Engineer: The target is protein-arginine-phosphatase from Vallitalea: MKKIIFVCTGNTCRSPMAEALAYKSFIDNNIDIKVMSRGILVTFPSPASEYVVEVVEKDYPEIVKHTATIFTEDEVDDGTLVLTMTDRHKDYLHMKYPRIKKHVITLKEYLGDIGDITDPYGNSKDVYVKCAEDINLLISKLVFKIKDMEELS

The starting minibinder is: DKEKFFTLFDFTELFNFIEFTLKDAKKSGQAKEFAKKMLKALDELEDEFGEDAFDNDGFDEIIDALKEELK

Co-folded model of the target and the binder:
């Protein structure tokens, strides 16, 4: 595995948050996997949400330069894992890009969990902080799973 | 086959995404540009997956709000 792409709808809230949290965690754990994020319905290069920036900027300064970027299947090669925030995102990508179906799974499903990562938009900063905490727990599980795969190789 | 999977987006999530992006585009005077591109993207999704892909009454409200920006 060489690359992880986190995907949500607009690439302004959940997926750039997941990118930032995974970047920090992978550096801290000496994991050499590239992380990025994309959106399935992006028509305007919006910045990340202000509350996302406030939550992750200290550990991921590049978030201030983030612009929403559409997902395309040509970014997916044999070393790419696509981790969606929700089942609907996964189902959309499976329907739209059947050739990459085996590369696409929800973040929770990949880690043996069930459910979606809820969109914090329209809520207080505390909801964004809780979203970040929930994603961080999942990223910790992801690190553990990656470390196990590296030990078996 | 399309009809088995015709709810591509949660209505609240789609509305929130469009509201966020429209507010951002307005800050730089690009609301009309965004509305044109988003209407085109939604039309293309309808063509590909069918009108039932957006099975909720709120979809028309989203379309009308985007069209209002073009006036």
């Amino acid at each position: 595995m060489k690359k992880i792409i986190f995907v949500c709808t607009g690439n302004t809230c959940r997926s750039p948050m997941a990118e930032a949290l995974a970047y920090k965690s992978f550096i801290d754990n000496n994991i050499d996997i590239k992380v990025m994020s994309r959106g399935i319905l992006v028509t305007f290069p919006s910045p990340a949400s202000e509350y996302v920036v406030e939550v992750v900027e200290k550990d991921y300064p590049e978030i201030v330069k983030h612009t929403a970027t559409i997902f395309t299947e040509d970014e997916v090669d044999d070393g790419t894992l696509v981790l969606t925030m929700t089942d609907r995102h996964k189902d959309y990508l499976h329907m739209k890009y059947p050739r990459i179906k085996k590369h696409v799974i929800t973040l929770k499903e990949y880690l043996g969990d069930i459910g979606d990562i809820t969109d914090p938009y329209g809520n207080s900063k505390d909801v964004y902080v809780k979203c970040a905490e929930d994603i961080n727990l999942l990223i910790s599980k992801l690190v553990f799973k990656i470390k196990d795969m590296e030990e078996l190789s | 086959d399309k009809e088995k999977f015709f709810t591509l987006f949660d209505f609240t999530e789609l509305f929130n995404f469009i509201e966020f992006t429209l507010k951002d585009a307005k800050k730089s005077g690009q609301a009309k540009e965004f509305a044109k591109k988003m209407l085109k993207a939604l039309d293309e999704l309808e063509d590909e997956f069918g009108e039932d892909a957006f099975d909720n009454d709120g979809f028309d409200e989203i379309i009308d709000a985007l069209k209002e920006e073009l006036k």

Analyst: Every structure and outcome here is computed, and none rests on a binding measurement.

Engineer: What do binder mutations E3Y, T7Q and F20H do?

Analyst: The candidate underperforms the starting design, our reference, in silico. Y3 reaches target M95, but on helix 2, H20 keeps only target Y121, whereas phenylalanine also covered T12 and S49. The backbone hydrogen bond to target R88 shifts from binder position 7 to F6.

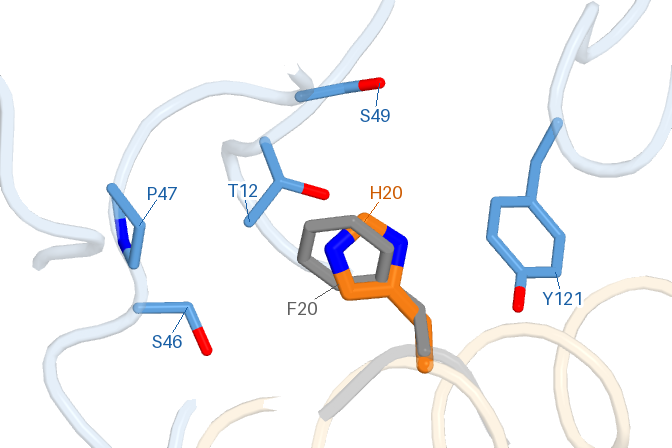
Binder F20H near target T12, S49 and Y121, with the old side chain gray, the new one orange and target residues blue. In every panel, a dashed line is a polar contact in that particular model; the text counts only contacts that most of the models share.

Engineer: And T21H, K37N and L45F?

Analyst: Predicted affinity is far lower, with no reliable binding arrangement. The original residues lay against target F44, T43 and Y92, respectively; larger rings at 21 and 45 may not fit.

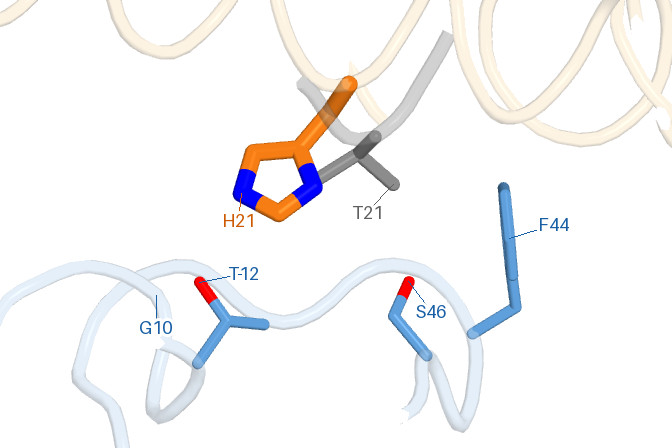
Binder T21H near target F44 and S46.

Engineer: How about L8I, E48Q and F49Y?

Analyst: The predicted effect is negative. Loop residue I8 still meets target Y92 and M95. On helix 3, however, neutral Q48 gives up the salt bridge to target K96, and Y49 holds M95 but loses Y92 and K96.

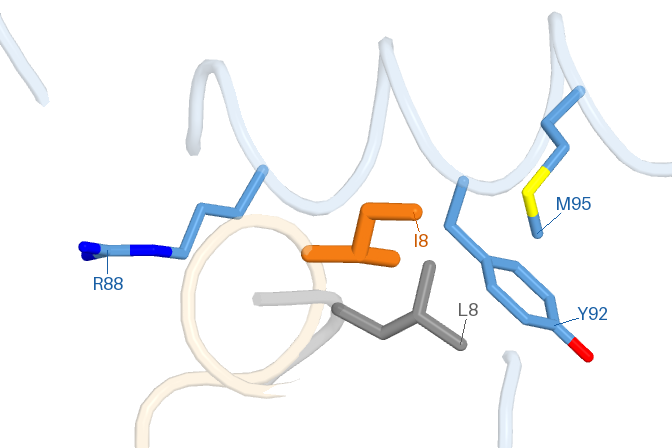
Binder L8I near target Y92 and M95.

Engineer: What about E13S, F20S and F34T?

Analyst: They are predicted to be damaging. On helix 2, E13 hydrogen-bonded to target T9 and H89 and paired with R14; short, neutral serine makes no lasting contact. S20 retains only target Y121, and T34 merely grazes target F44, where a ring once rested.

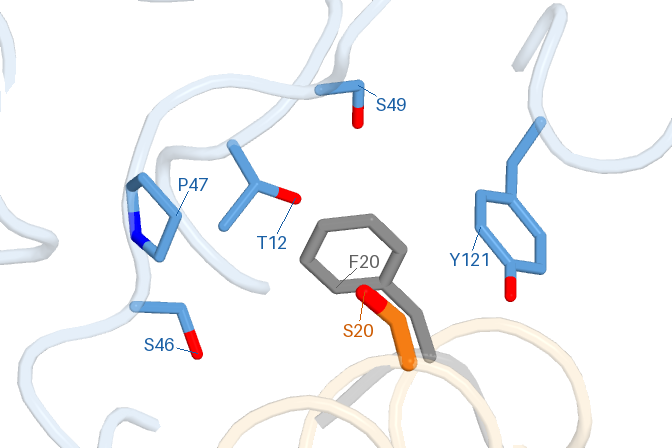
Binder F20S near target T12, S49 and Y121.

Engineer: Suppose we take N16T, E19K and K37D.

Analyst: This candidate underperforms badly in silico, and its placement is uncertain. N16 leaned on target Y121, E19 hydrogen-bonded to it, and K37 touched target T43. Either charge reversal could contribute.

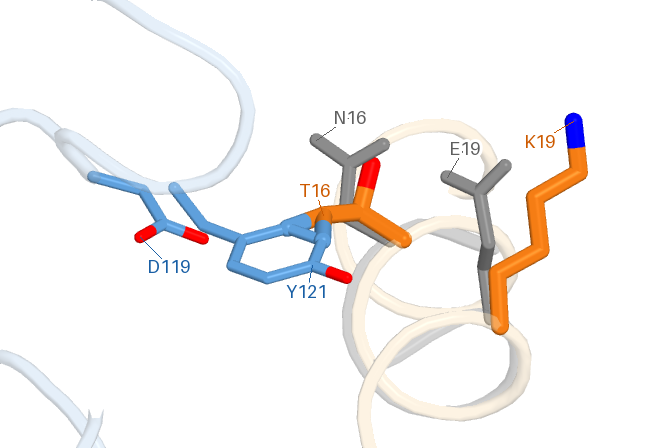
Binder N16T and E19K near target D119 and Y121.

Engineer: What happens with F9M, F20A and E48D?

Analyst: The predicted effect is strongly negative. D48 preserves the bridge to target K96, but M9 leaves target I40 and L41 for Y92, and A20 loses target T12 and S49. Removing both rings probably leaves those surfaces poorly covered.

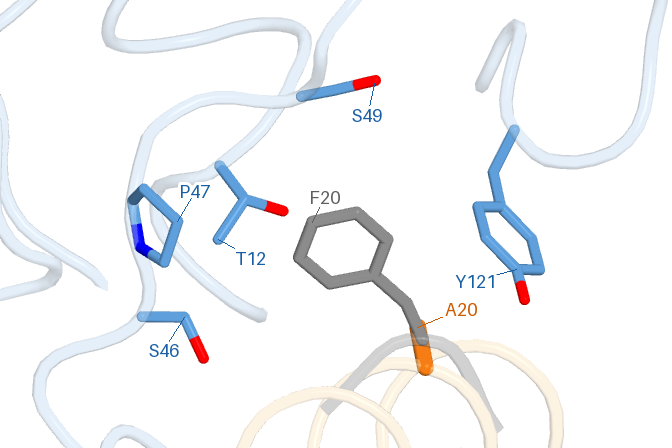
Binder F20A near target T12, S49 and Y121.

Engineer: And L14M, F17R and K37D?

Analyst: Predicted affinity is much lower, and no dependable complex emerges. L14 only brushed target L41, while F17 sat against target T9, G10 and L41. That uncharged patch may reject arginine, though K37D is also a suspect.

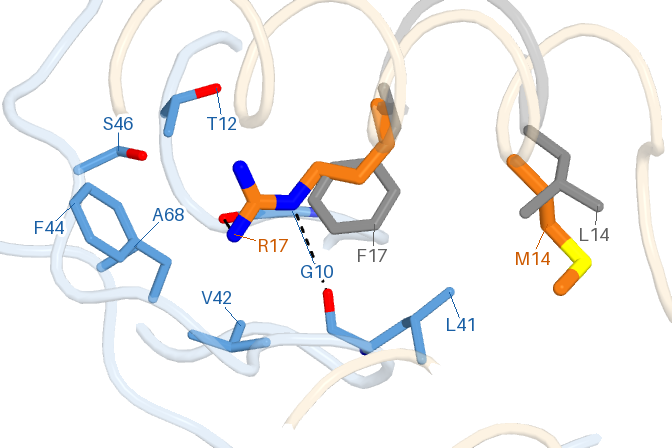
Binder F17R and L14M near target G10, T12 and L41.

Engineer: How do F20W, Q30H and F34W fare?

Analyst: They underperform by a wide margin in silico. W20 trades target S49 for S46, H30 and W34 stay on target F44, and W34 adds a hydrogen bond to target T43. Binder F5 and T21 lose contacts, but that hardly explains so large a drop.

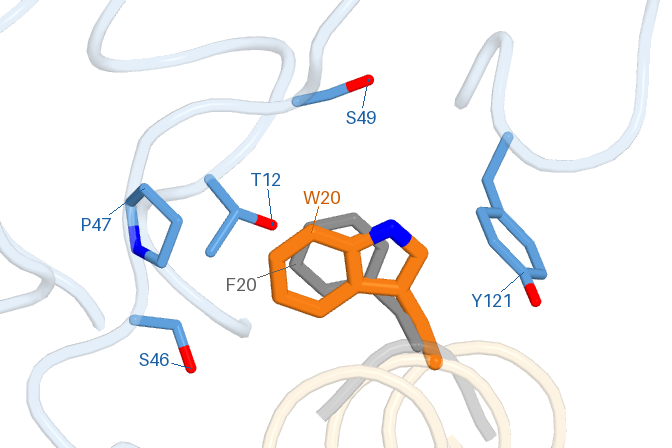
Binder F20W near target T12, S46 and Y121.

Engineer: What of E13N, N16I and E19N?

Analyst: These are predicted to be very damaging, leaving the binding mode unresolved. Asparagine lacks the reach and charge E13 offered target R14, and both neighboring mutations alter residues that met target Y121.

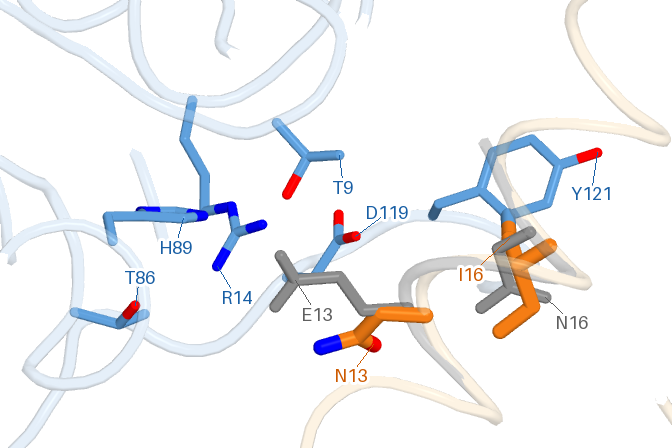
Binder E13N and N16I near target T9, R14, H89 and Y121.

Engineer: Consider T7E, T21F and K37T.

Analyst: Predicted affinity is far lower, without a trustworthy placement. The originals contacted target R88, F44 and T43, respectively. A ring at 21 may again cause crowding, but both candidates with one also replace K37.

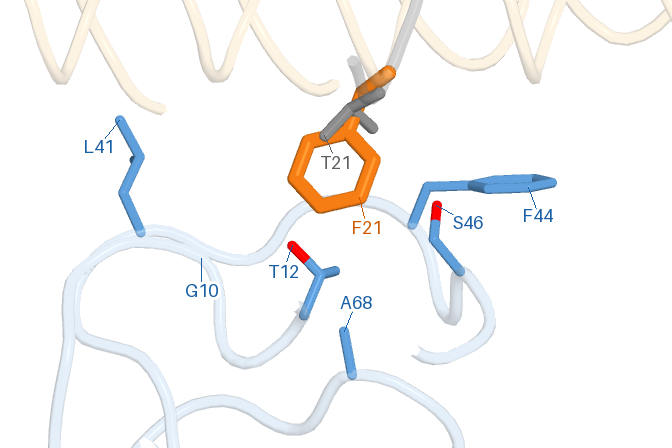
Binder T21F near target F44 and S46.

Engineer: And E13Y, F17Y and F49I?

Analyst: The predicted effect is sharply negative, with no convincing complex. Y13 removes the charge facing target R14, Y17 adds a hydroxyl where phenylalanine met target G10 and L41, and I49 removes a ring from target Y92, M95 and K96.

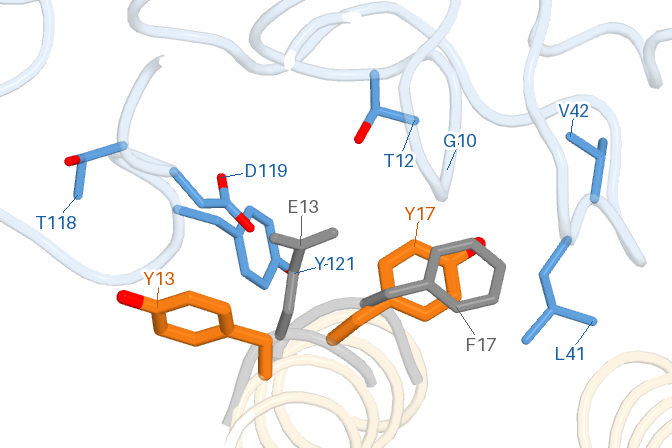
Binder E13Y and F17Y near target G10, L41 and D119.

Engineer: What do T7Q, F17V and T21D give?

Analyst: This candidate outperforms the reference in silico and replaces it. D21 keeps target F44 and adds a hydrogen bond to S46, which binder F20 now also touches. Smaller V17 releases target L41 but holds T9 and G10, while F6 takes over position 7's backbone bond to target R88. The new S46 contacts may outweigh losses such as binder E48's salt bridge, though no mutation is isolated.

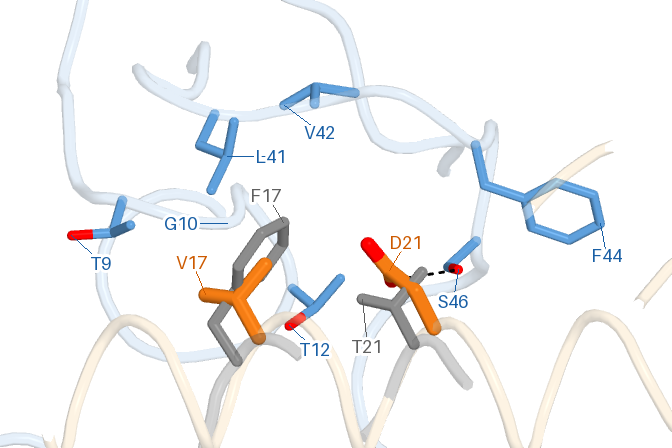
Binder F17V and T21D near target T9, G10, F44 and S46.

Engineer: From there, what about L8Q, D10Y and F20L?

Analyst: They are predicted to be severely damaging, and the binder's position becomes unclear. L8 lay on target D91 and M95, D10 on R88, and F20 across T12, S46, S49 and Y121. Polar glutamine may suit M95 poorly, and leucine lacks phenylalanine's broad face.

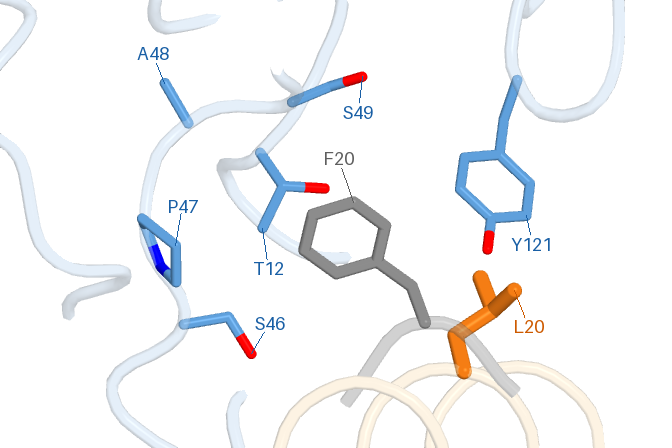
Binder F20L near target T12, S46, S49 and Y121.

Engineer: And D10S, E19D and D24N?

Analyst: Predicted affinity is higher, so this becomes the reference. Shorter D19 keeps the hydrogen bond to target Y121 and now also nestles against it. N24 retains target F44, S46 and P47, while S10 scarcely reaches target R88. Binder N16 gains a hydrogen bond to target D119, and E48 regains target K96. Shedding negative charge beside binder D21 might also help.

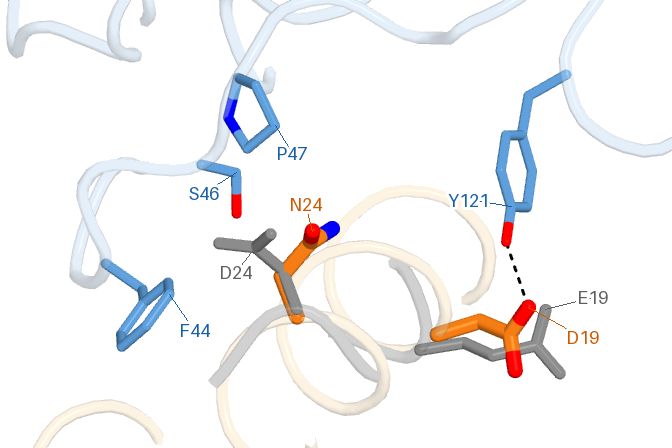
Binder D24N and E19D near target F44, S46, P47 and Y121.

Engineer: How about F9Q, D19M and N24I?

Analyst: The candidate greatly underperforms in silico. Q9 loses target I40, M19 lets go of target Y121, and I24 loses target S46. Binder N16's bond to target D119 also disappears. Greasy side chains seem ill suited to these polar partners of 19 and 24.

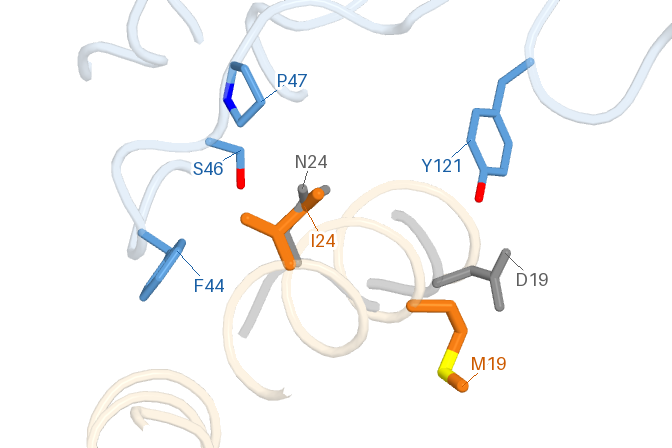
Binder N24I and D19M near target F44, S46, P47 and Y121.

Engineer: What happens with F9I, S10Y and A25Y?

Analyst: The predicted effect is heavily negative, despite new hydrogen bonds from Y10 to target D116 and from Y25 to target S46. I9 loses target Y92 and only skims I40. Binder D21 and N24 lose target F44, and N24 also loses S46, suggesting that bulky Y25 displaces its neighbors.

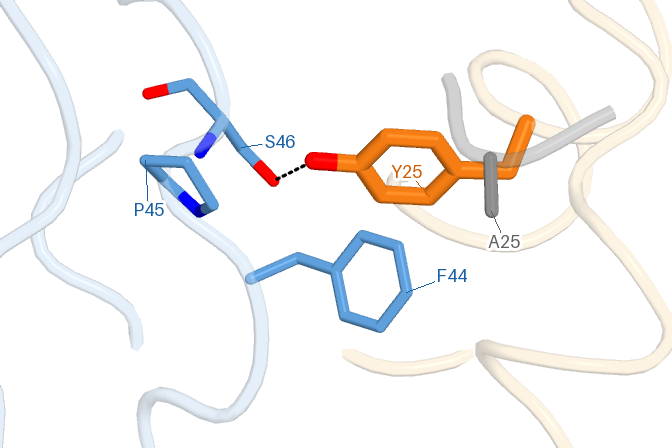
Binder A25Y near target F44, P45 and S46.

Engineer: And F59L, I63L and E68K?

Analyst: Predicted affinity is lower. These helix 4 positions make no sustained target contact before or after. Binder E48's bridge to target K96 disappears, so the cause may be indirect, but the contacts leave it unclear.

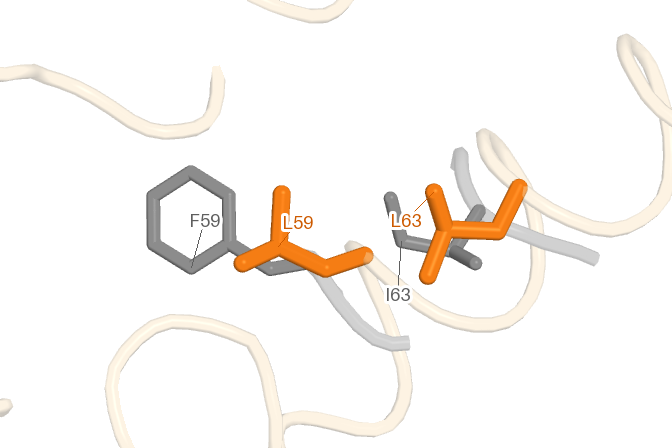
Binder F59L and I63L, with no target residue close enough to draw.

Engineer: Which design comes out best overall?

Analyst: The reference carrying T7Q, D10S, F17V, E19D, T21D and D24N. It far outperforms the start in silico, with a confidently predicted interface: DKEKFFQLFSFTELFNVIDFDLKNAKKSGQAKEFAKKMLKALDELEDEFGEDAFDNDGFDEIIDALKEELK

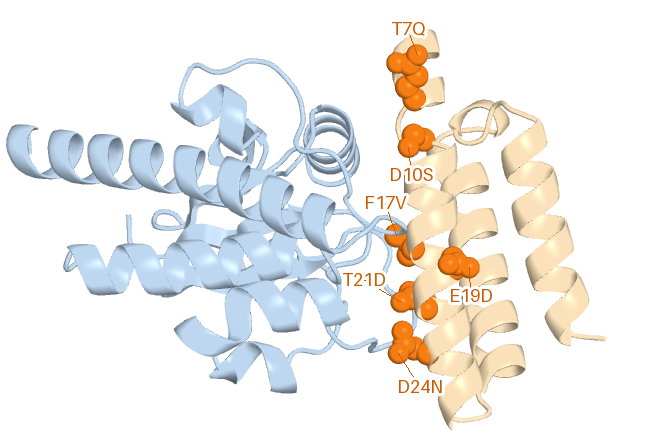
The final complex, with the target pale blue, the binder pale orange and side chains that differ from the start as orange spheres.

Engineer: What does this target want from a binder?

Analyst: Since mutations come in groups, single-position preferences are inferences. Along binder helix 2, the predictions favor glutamate at 13 for target T9, R14 and H89, compact valine at 17 against target T9 and G10, and phenylalanine at 20 across target T12, S46, S49 and Y121. Short polar residues surround them: N16 and D19 for target D119 and Y121, and D21 and N24 for target F44 and S46.

They also favor hydrophobic cover, with binder F9 on target I40 and Y92, F34 on F44, M38 on L41 and T43, and L8, L45 and F49 around Y92 and M95. Binder E48 supplies an acid for target K96.

They disfavor replacing binder F9, E13 or F20, adding rings at 21 or 25, and putting positive charge at 17 or 19. K37 is best left alone, since every candidate changing it loses a reliable placement. Extra hydrogen bonds from bulky side chains bring no predicted gain in candidates that also give up existing packing.